Mutations in an antibody Fv directed at a cold shock domain

The binder covered a face of the target where strands carried exposed aromatic side chains, bordered by charged loops and short helical turns. The target was a cold shock domain-containing protein from a Chloroflexota bacterium. All structures and binding outcomes described here were predicted by computation, and none came from an experiment.

Target sequence: MLLVSPRSATMLRVVNLPSRTDRATCRSLFGKRLEVPVTTGTIKKVVADRGFGFIAAEDAKEYFFHRGGLDSSLDFDRLTGGERVEFEIEASAKGPRANRVRSA

Starting Fv, heavy and light chains: VH: EVQLVESGGGLIQPGGSLRLSCVVSGFTVSKKVMSWIRQAPGKGLEWVSVILDDGDTFYADSVKGRFTISRDSSQNTLYLQMNSLRAEDTAVYYCARESEKGLAWGQGTLVTVSS VL: DIQMTQSPSPLSASVGDRVTITCQASQDIDDSLNWYQQKPGKAPKLLIHDASTLQAGVPSRFSGSGSGTDFTFTISSLQPEDIATYYCQQRFYLESTFGGGTKVEIK

Predicted starting complex, target first:
């Protein structure tokens, strides 16, 4: 079971467009940057044996992250819980997950 | 050396109950993520249940509400309580320790649910 | 739920042949895919973890590759002792799933 609560990601299919733009940001048809959903939270749980964990976000939701979704500013093997993080919400078939997770 | 030894399998009628045990050595059962995986005769592998190192438990939809995973740190033993057994629960049940790299498996115990 | 589709199944080959088994995930699982070997009457044995990393003690004729949704397992020169059923497993999500298995036989 995926533990991340479903969250409607306003950028789901639009994010597939930016193969021609900066991967961290999307551009609208008018040249303005579209903002990728970003939120903050605290590392709640790390499941070291499985290489993933969970973030208690400030929106009162819990988001799943895999070690491959961490930014270079974080080392999965050093996470213990309580770290303040900022992350992008990525849509998936199992519901939204956290990606590009970095120190806040 | 890591060892996992399952027991408690046997023949049971539909609607019956069994409790499987998995005695582990070489690590503390409550310090690792532990799983049950089953294999029906002639079929593939199916994940059944997991208990995380903090005690949180999760189940496959096919067994949810009927099976309960638990552990006893003083006996270093993982359990699977199986209630309301059905013919489709017939399988070899494996106890497994999770690690970042993968699974360490026991040798399995056979559960047969048949009239 | 992540579906893992293995092919071919079954597979017959001669000693010395290159054997290729594929595994396709229904969605992106990064490189969180393992390959197991299971001989009759025995528990599965881990051969490859994280798509391509060979487990210690496993012969170098075994290899794996891929990421995302498409993964390949290869035996470079099939040996008689490689008769077994091979399973892929995704471990990206909490609810792990296995492929249906590929039984490899010597013809």
């Amino acid at each position: 079971m995926l533990l991340v609560s479903p969250r409607s990601a306003t950028m789901l299919r639009v994010v597939n467009l930016p193969s021609r733009t900066d991967r961290a940001t999307c551009r609208s048809l008018f040249g303005k940057r579209l903002e990728v959903p970003v939120t903050t939270g605290t590392i709640k749980k790390v499941v070291a044996d499985r290489g993933f964990g969970f973030i208690a976000a400030e929106d009162a939701k819990e988001y799943f992250f895999h070690r491959g979704g961490l930014d270079s500013s974080l080392d999965f093997d050093r996470l213990t819980g309580g770290e303040r993080v900022e992350f992008e919400i990525e849509a998936s078939a199992k519901g939204p997950r956290a990606n590009r997770v970095r120190s806040a | 050396e890591v060892q996992l030894v399952e027991s408690g399998g046997g023949l049971i009628q539909p609607g019956g109950s069994l409790r499987l045990s998995c005695v582990v050595s070489g690590f503390t059962v409550s310090k690792k993520v532990m799983s049950w995986i089953r294999q029906a005769p002639g079929k593939g592998l199916e994940w059944v249940s997991v208990i995380l190192d903090d005690g949180d438990t999760f189940y496959a939809d096919s067994v949810k509400g009927r099976f309960t995973i638990s552990r006893d740190s003083s006996q270093n033993t993982l359990y699977l309580q199986m209630n309301s057994l059905r013919a489709e629960d017939t399988a070899v049940y494996y106890c497994a320790r999770e690690s970042e790299k993968g699974l360490a498996w026991g040798q399995g115990t056979l559960v047969t649910v048949s009239s | 739920d992540i579906q893992m589709t293995q092919s071919p199944s079954p597979l017959s080959a001669s000693v010395g042949d290159r054997v290729t088994i594929t595994c396709q995930a229904s969605q992106d699982i990064d490189d969180s895919l393992n390959w197991y070997q299971q001989k009759p009457g025995k528990a599965p044995k881990l051969l490859i973890h994280d798509a391509s990393t060979l487990q210690a003690g496993v012969p170098s004729r075994f290899s794996g590759s891929g990421s995302g949704t498409d993964f390949t397992f290869t035996i470079s020169s099939l040996q008689p002792e490689d008769i077994a059923t091979y399973y892929c497993q995704q471990r990206f999500y909490l609810e792990s799933t296995f492929g249906g298995g590929t039984k490899v036989e010597i013809k």

Numbering is sequential along each chain rather than by an antibody scheme. Binder residues are labelled heavy-chain or light-chain, and the others belong to the target. Each candidate was built on the running best, initially the starting Fv, and compared with it.

Once heavy-chain Asp56→Phe and light-chain Arg91→Tyr and Leu94→Asn were introduced, the Fv became a much weaker binder in the prediction. Heavy-chain Asp56 had formed a salt bridge with Lys45, light-chain Arg91 had hydrogen-bonded to the Asp49 backbone, and light-chain Leu94 had rested on Phe52. No reliable complex emerged, so the lost charges could not be weighed against the lost hydrophobic contact.

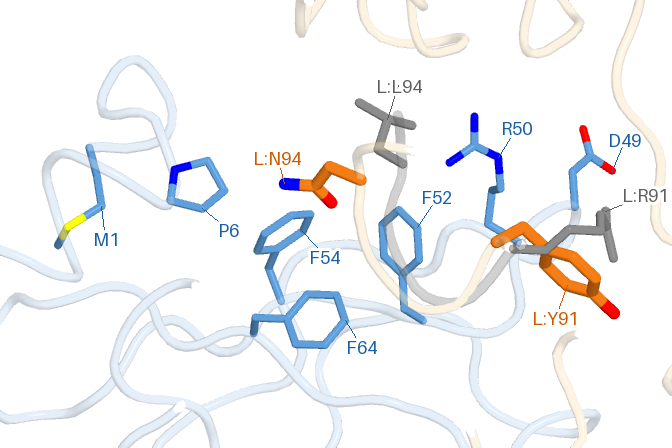
Light-chain Leu94→Asn and Arg91→Tyr near Asp49, Arg50 and Phe52, with old side chains in gray, new ones in orange and target residues in blue. Only one of the repeated predictions is pictured each time, with dashes for its possible hydrogen bonds; only those that persist from model to model count as bonds in the text.

Heavy-chain Ser99→His and Glu100→Asp with light-chain Arg91→Lys appeared detrimental to predicted binding. Heavy-chain His99 only grazed Asp49, as the serine had. The shorter heavy-chain Asp100 lost the salt bridge to Arg67 and the backbone bond to Asp49, while light-chain Lys91 kept its backbone bond to Arg50 but no longer bonded to Asp49. Conserving charge had not conserved the contacts.

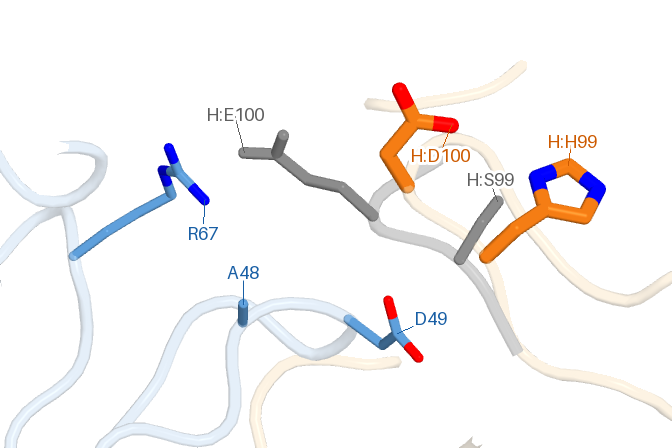
Heavy-chain Glu100→Asp and Ser99→His beside Ala48, Asp49 and Arg67.

Heavy-chain Val33→Thr and Asp54→Thr with light-chain Arg91→Ile were computed to be strongly affinity-reducing, and the binding mode was uncertain. In CDR-H1, heavy-chain Val33 had lain against Asp49, and in CDR-H2, heavy-chain Asp54 had paired with Lys45. Threonine could not supply that negative charge, nor isoleucine the hydrogen-bond donors of arginine.

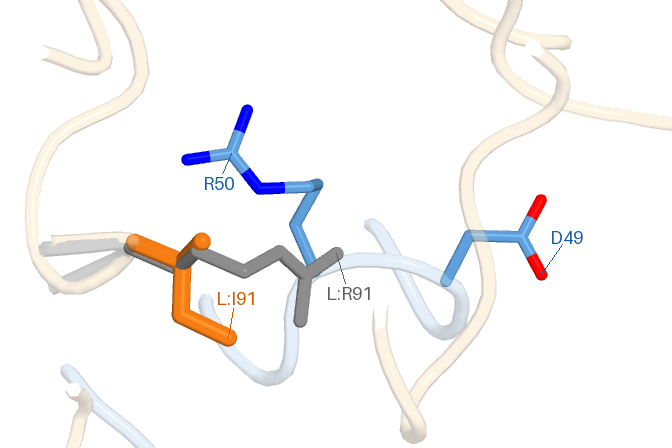
Light-chain Arg91→Ile near Asp49 and Arg50, laid onto the earlier design's pose.

The candidate with heavy-chain Asp54→Glu and light-chain Ser32→Asn and Tyr93→Phe was predicted to be far looser than the running best. The original residues had contacted Lys45, His66, and Phe64 with Lys94, respectively. Each mutation was conservative, yet the Fv could not be placed with confidence, and the earlier contacts did not explain so large a loss.

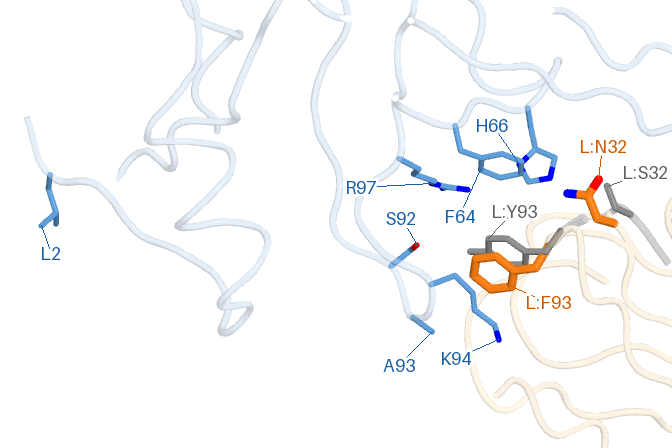
Light-chain Tyr93→Phe and Ser32→Asn with Phe64, His66, Ser92 and Lys94.

With heavy-chain Leu52→Phe and Phe58→Asp and light-chain Phe92→Leu, the modelled Fv bound much less avidly and had no dependable pose. Heavy-chain Leu52 had packed against Val47, where a ring may have been too bulky, while heavy-chain Phe58 had made no consistent contact. Light-chain Phe92, in CDR-L3, had lain against Phe64, His66 and Arg97.

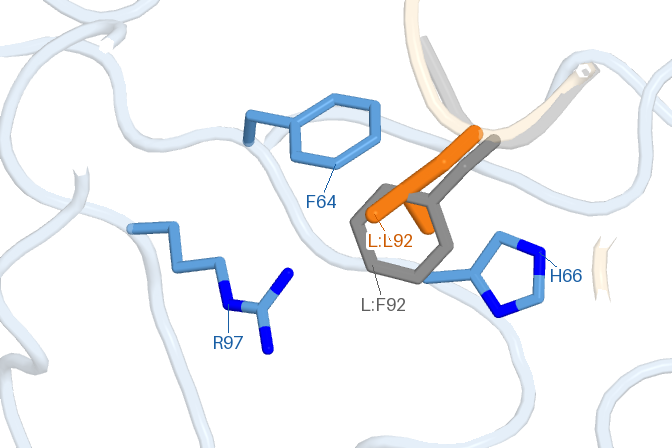
Light-chain Phe92→Leu near Phe64, His66 and Arg97, laid onto the earlier design's pose.

The set of heavy-chain Leu52→Val and light-chain Phe92→Arg and Glu95→Val underperformed the running best in the prediction. It shortened the side chain facing Val47, put a positive charge where phenylalanine had met Arg97, and removed the acid paired with Lys94. Any of these could have contributed, since the new contacts were not reliably defined.

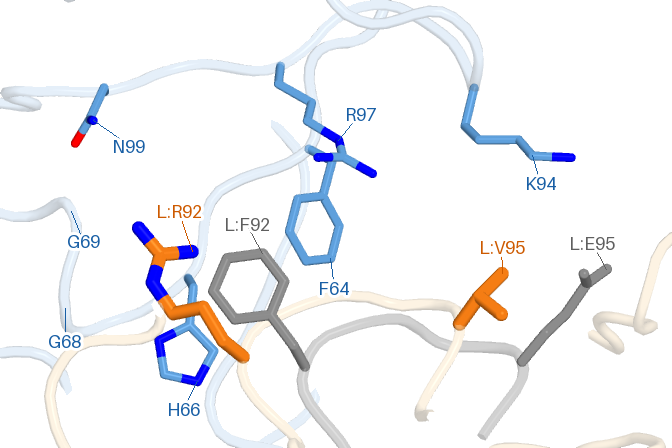
Light-chain Phe92→Arg and Glu95→Val with Phe64, His66, Lys94 and Arg97.

Once light-chain Tyr93→Leu was introduced alone, the Fv became a weaker predicted binder with no trustworthy pose. The tyrosine had packed against Phe64 and Lys94 while its backbone bonded to Arg50. Because leucine retained the backbone groups, the result suggested that the tyrosine side chain mattered and that hydrophobicity alone was not enough.

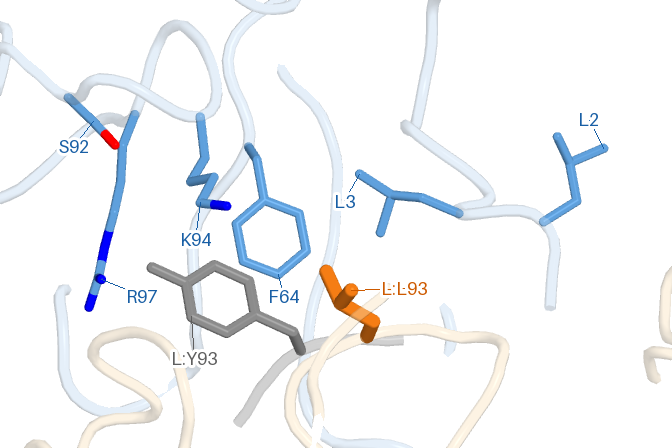
Light-chain Tyr93→Leu among Phe64, Ser92, Lys94 and Arg97.

Heavy-chain Leu103→Ile with light-chain Asp30→Tyr and Leu94→Pro appeared beneficial to predicted binding, and this candidate became the running best. In CDR-L1, light-chain Asp30 had only brushed His66 and Gly68, whereas the tyrosine packed against both and hydrogen-bonded to Asn99. Light-chain Pro94 stayed on Phe52 but, having no amide hydrogen, gave up the backbone bond to Arg50. Heavy-chain position 103 made no lasting contact before or after. Elsewhere, packing on Arg50 and Phe52 increased, while heavy-chain Lys32 and Val33 lost polar contacts with Asp49. The tyrosine was a plausible source of the gain, but was not tested alone.

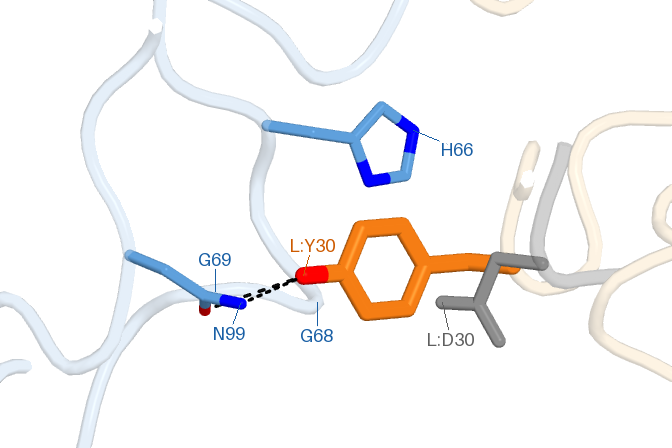
Light-chain Asp30→Tyr with His66, Gly68, Gly69 and Asn99.

Heavy-chain Asp54→His and Glu100→Asn with light-chain Glu95→Pro were predicted to be sharply affinity-reducing. The replaced acids had formed salt bridges with Lys45, Arg67 and Lys94, respectively. Removing them together probably cost much of the attraction to these basic residues, although no convincing complex was available to show it.

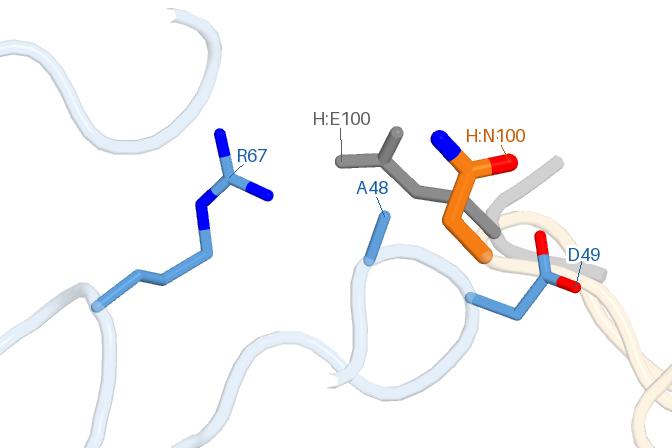
Heavy-chain Glu100→Asn near Ala48, Asp49 and Arg67, laid onto the earlier design's pose.

Light-chain Phe92→Asp alone was predicted to bind more tightly than the running best, and it was carried forward. The aspartate gave up the ring's contact with Phe64, kept that with His66 and formed a salt bridge with Arg97. Light-chain Gln27 also gained a hydrogen bond to Ser92, and light-chain Tyr30 came against Arg97. Pairing with the arginine's charge seemed to be worth more than aromatic packing here.

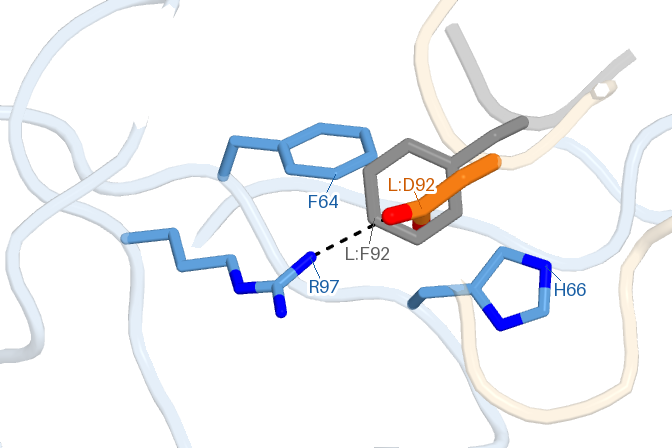
Light-chain Phe92→Asp with Phe64, His66 and Arg97.

With heavy-chain Glu98→Trp and light-chain Tyr30→Ser and Tyr93→Asp, the Fv was expected to bind far less avidly, and its placement was unresolved. In CDR-H3, heavy-chain Glu98 had formed a salt bridge with Arg50. Light-chain Tyr30 had covered the surface around His66, and light-chain Tyr93 had packed on Phe64 and hydrogen-bonded to Ser92. Small polar side chains were unlikely to fill the space left by either ring.

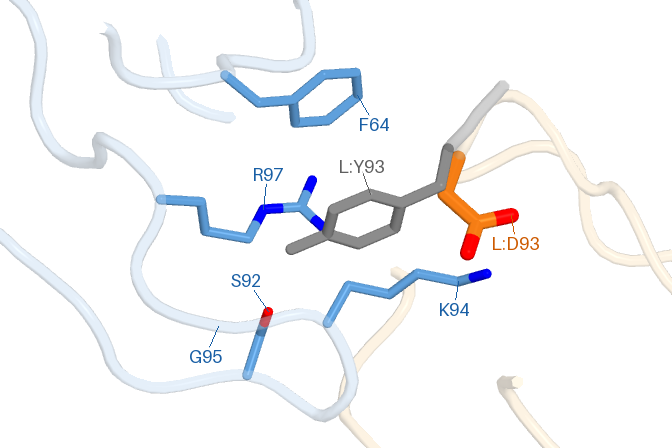
Light-chain Tyr93→Asp among Phe64, Ser92, Lys94 and Arg97.

The set of heavy-chain Gly55→Asp, Ser99→Asn and Glu100→Lys roughly matched the running best in predicted binding and was not retained. Heavy-chain Asp55 had no steady partner, and heavy-chain Asn99 remained at the fringe of Asp49. Heavy-chain Glu100 had paired with Arg67 while lying near the like-charged Asp77. The lysine paired with Asp77 instead and kept the backbone bond to Asp49, apparently trading one salt bridge for another.

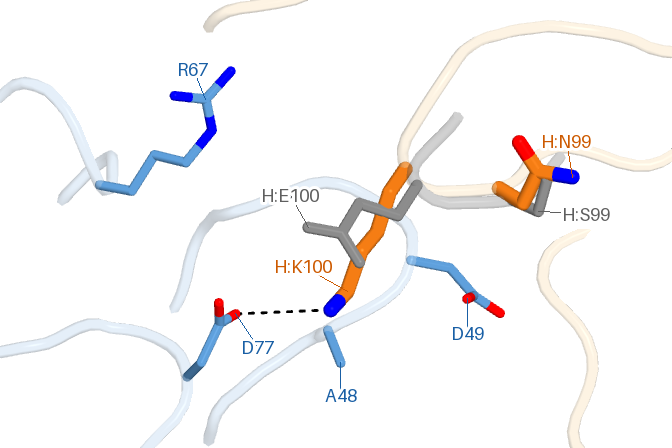
Heavy-chain Glu100→Lys and Ser99→Asn with Ala48, Asp49, Arg67 and Asp77.

Once heavy-chain Ser99→Arg and Glu100→Lys and light-chain Asp50→Glu were introduced, the Fv became a tighter predicted binder and replaced the running best. Heavy-chain Lys100 again exchanged Arg67 for Asp77 as its partner, though it lay near the positive charge of Arg67. Heavy-chain Arg99 only skimmed Asp49, and light-chain Glu50, in CDR-L2, newly came within slight reach of Arg67. The lysine had brought no gain in the previous combination, so these loosely complementary charges may have helped, but the contacts did not settle the cause.

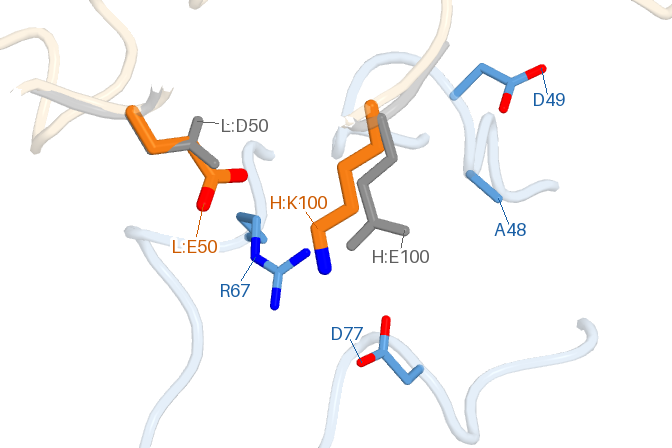
Heavy-chain Glu100→Lys and light-chain Asp50→Glu with Ala48, Asp49, Arg67 and Asp77.

Heavy-chain Asp54→Gly with light-chain Asp92→Tyr and Ser96→Tyr appeared highly detrimental to predicted binding and gave no credible pose. The mutations removed the aspartates paired with Lys45 and Arg97. They also put a large ring at light-chain position 96, where serine had scarcely met Arg50, and may have crowded the interface.

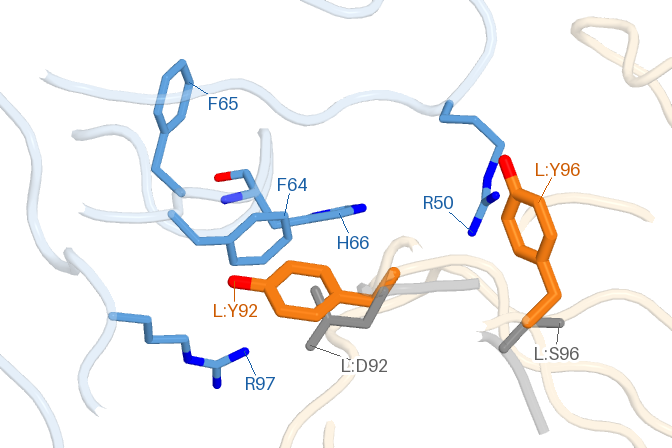
Light-chain Asp92→Tyr and Ser96→Tyr near Arg50, Phe64, His66 and Arg97, laid onto the earlier design's pose.

Heavy-chain Phe58→Tyr and Arg99→Asn with light-chain Tyr93→Ser were computed to be markedly affinity-reducing, leaving the complex ill-defined. The heavy-chain residues had made only marginal contact with Phe54 and Asp49. The loss of the light-chain tyrosine from Phe64, Lys94 and Ser92 was the likeliest cause, given the earlier result with leucine.

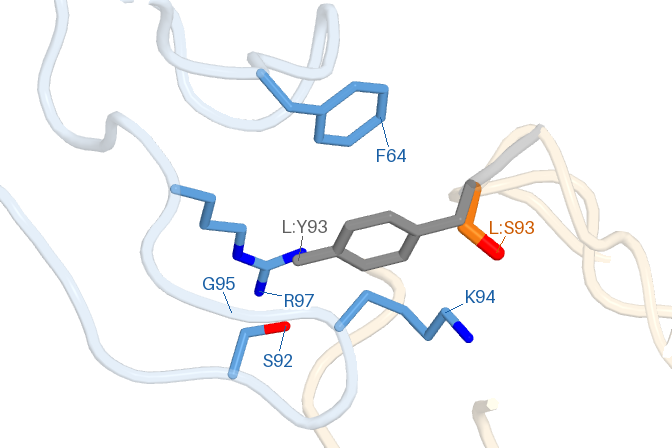
Light-chain Tyr93→Ser near Phe64, Ser92 and Lys94, laid onto the earlier design's pose.

The candidate with heavy-chain Asp54→Ser and light-chain Asp28→Gly and Tyr30→Pro was predicted to be much looser than the running best, with no settled pose. Heavy-chain Asp54 had paired with Lys45, and light-chain Asp28 had made a backbone hydrogen bond to Arg97. Proline could not reproduce the tyrosine's reach across His66, Gly68 and Gly69 to Asn99, and together with the glycine it may have reshaped CDR-L1.

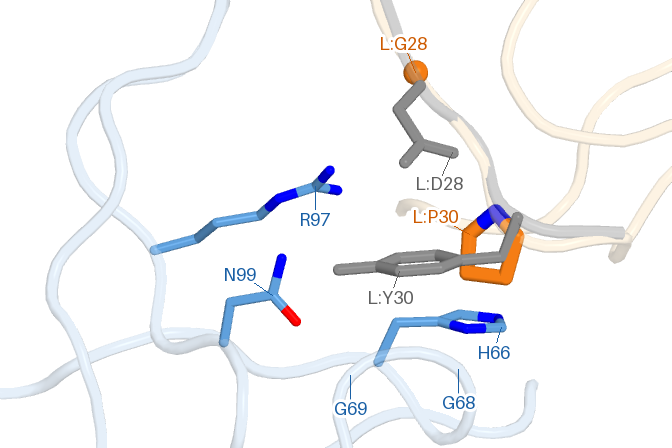
Light-chain Tyr30→Pro and Asp28→Gly near His66, Gly68, Arg97 and Asn99, laid onto the earlier design's pose.

The best design overall carried heavy-chain Ser99→Arg, Glu100→Lys and Leu103→Ile with light-chain Asp30→Tyr, Asp50→Glu, Phe92→Asp and Leu94→Pro. It was predicted to bind far better than the starting Fv, with a confidently modelled interface.

Final Fv: VH: EVQLVESGGGLIQPGGSLRLSCVVSGFTVSKKVMSWIRQAPGKGLEWVSVILDDGDTFYADSVKGRFTISRDSSQNTLYLQMNSLRAEDTAVYYCARERKKGIAWGQGTLVTVSS VL: DIQMTQSPSPLSASVGDRVTITCQASQDIYDSLNWYQQKPGKAPKLLIHEASTLQAGVPSRFSGSGSGTDFTFTISSLQPEDIATYYCQQRDYPESTFGGGTKVEIK

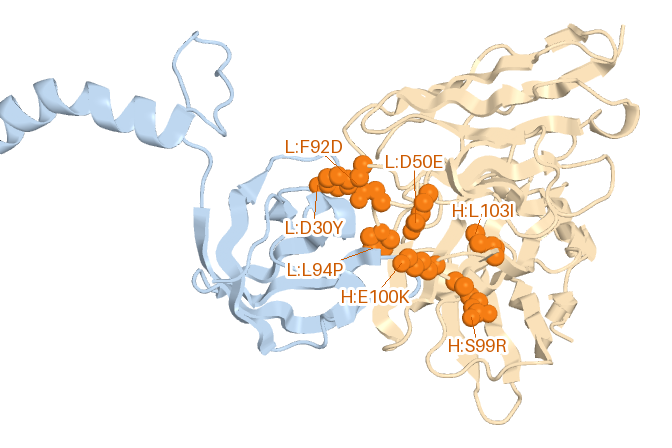
The whole final complex, with the target in pale blue, the binder in pale orange and side chains that differ from the start as orange spheres.

The predictions favored rings and nonpolar side chains over the target's aromatic face, with matching charges around it. The firmest evidence, from single mutations, was for light-chain Asp92 opposite Arg97 and light-chain Tyr93 against Phe64 and Lys94. Combined mutations supported light-chain Tyr30 over His66 and Gly68, light-chain Pro94 on Phe52 and heavy-chain Leu52 on Val47. The favored design also kept heavy-chain Asp54 and Asp56 at Lys45, and heavy-chain Glu98 and light-chain Arg91 at the Asp49–Arg50 loop. Heavy-chain position 100 accepted a long side chain of either charge, reaching Arg67 or Asp77.

The predictions disfavored replacing either light-chain tyrosine with a smaller residue, shortening heavy-chain residue 100 and stripping acids from beside the target's lysines and arginines. Every candidate that altered heavy-chain Asp54 or light-chain Arg91 fared worse, even with the charge conserved, although neither position was changed alone.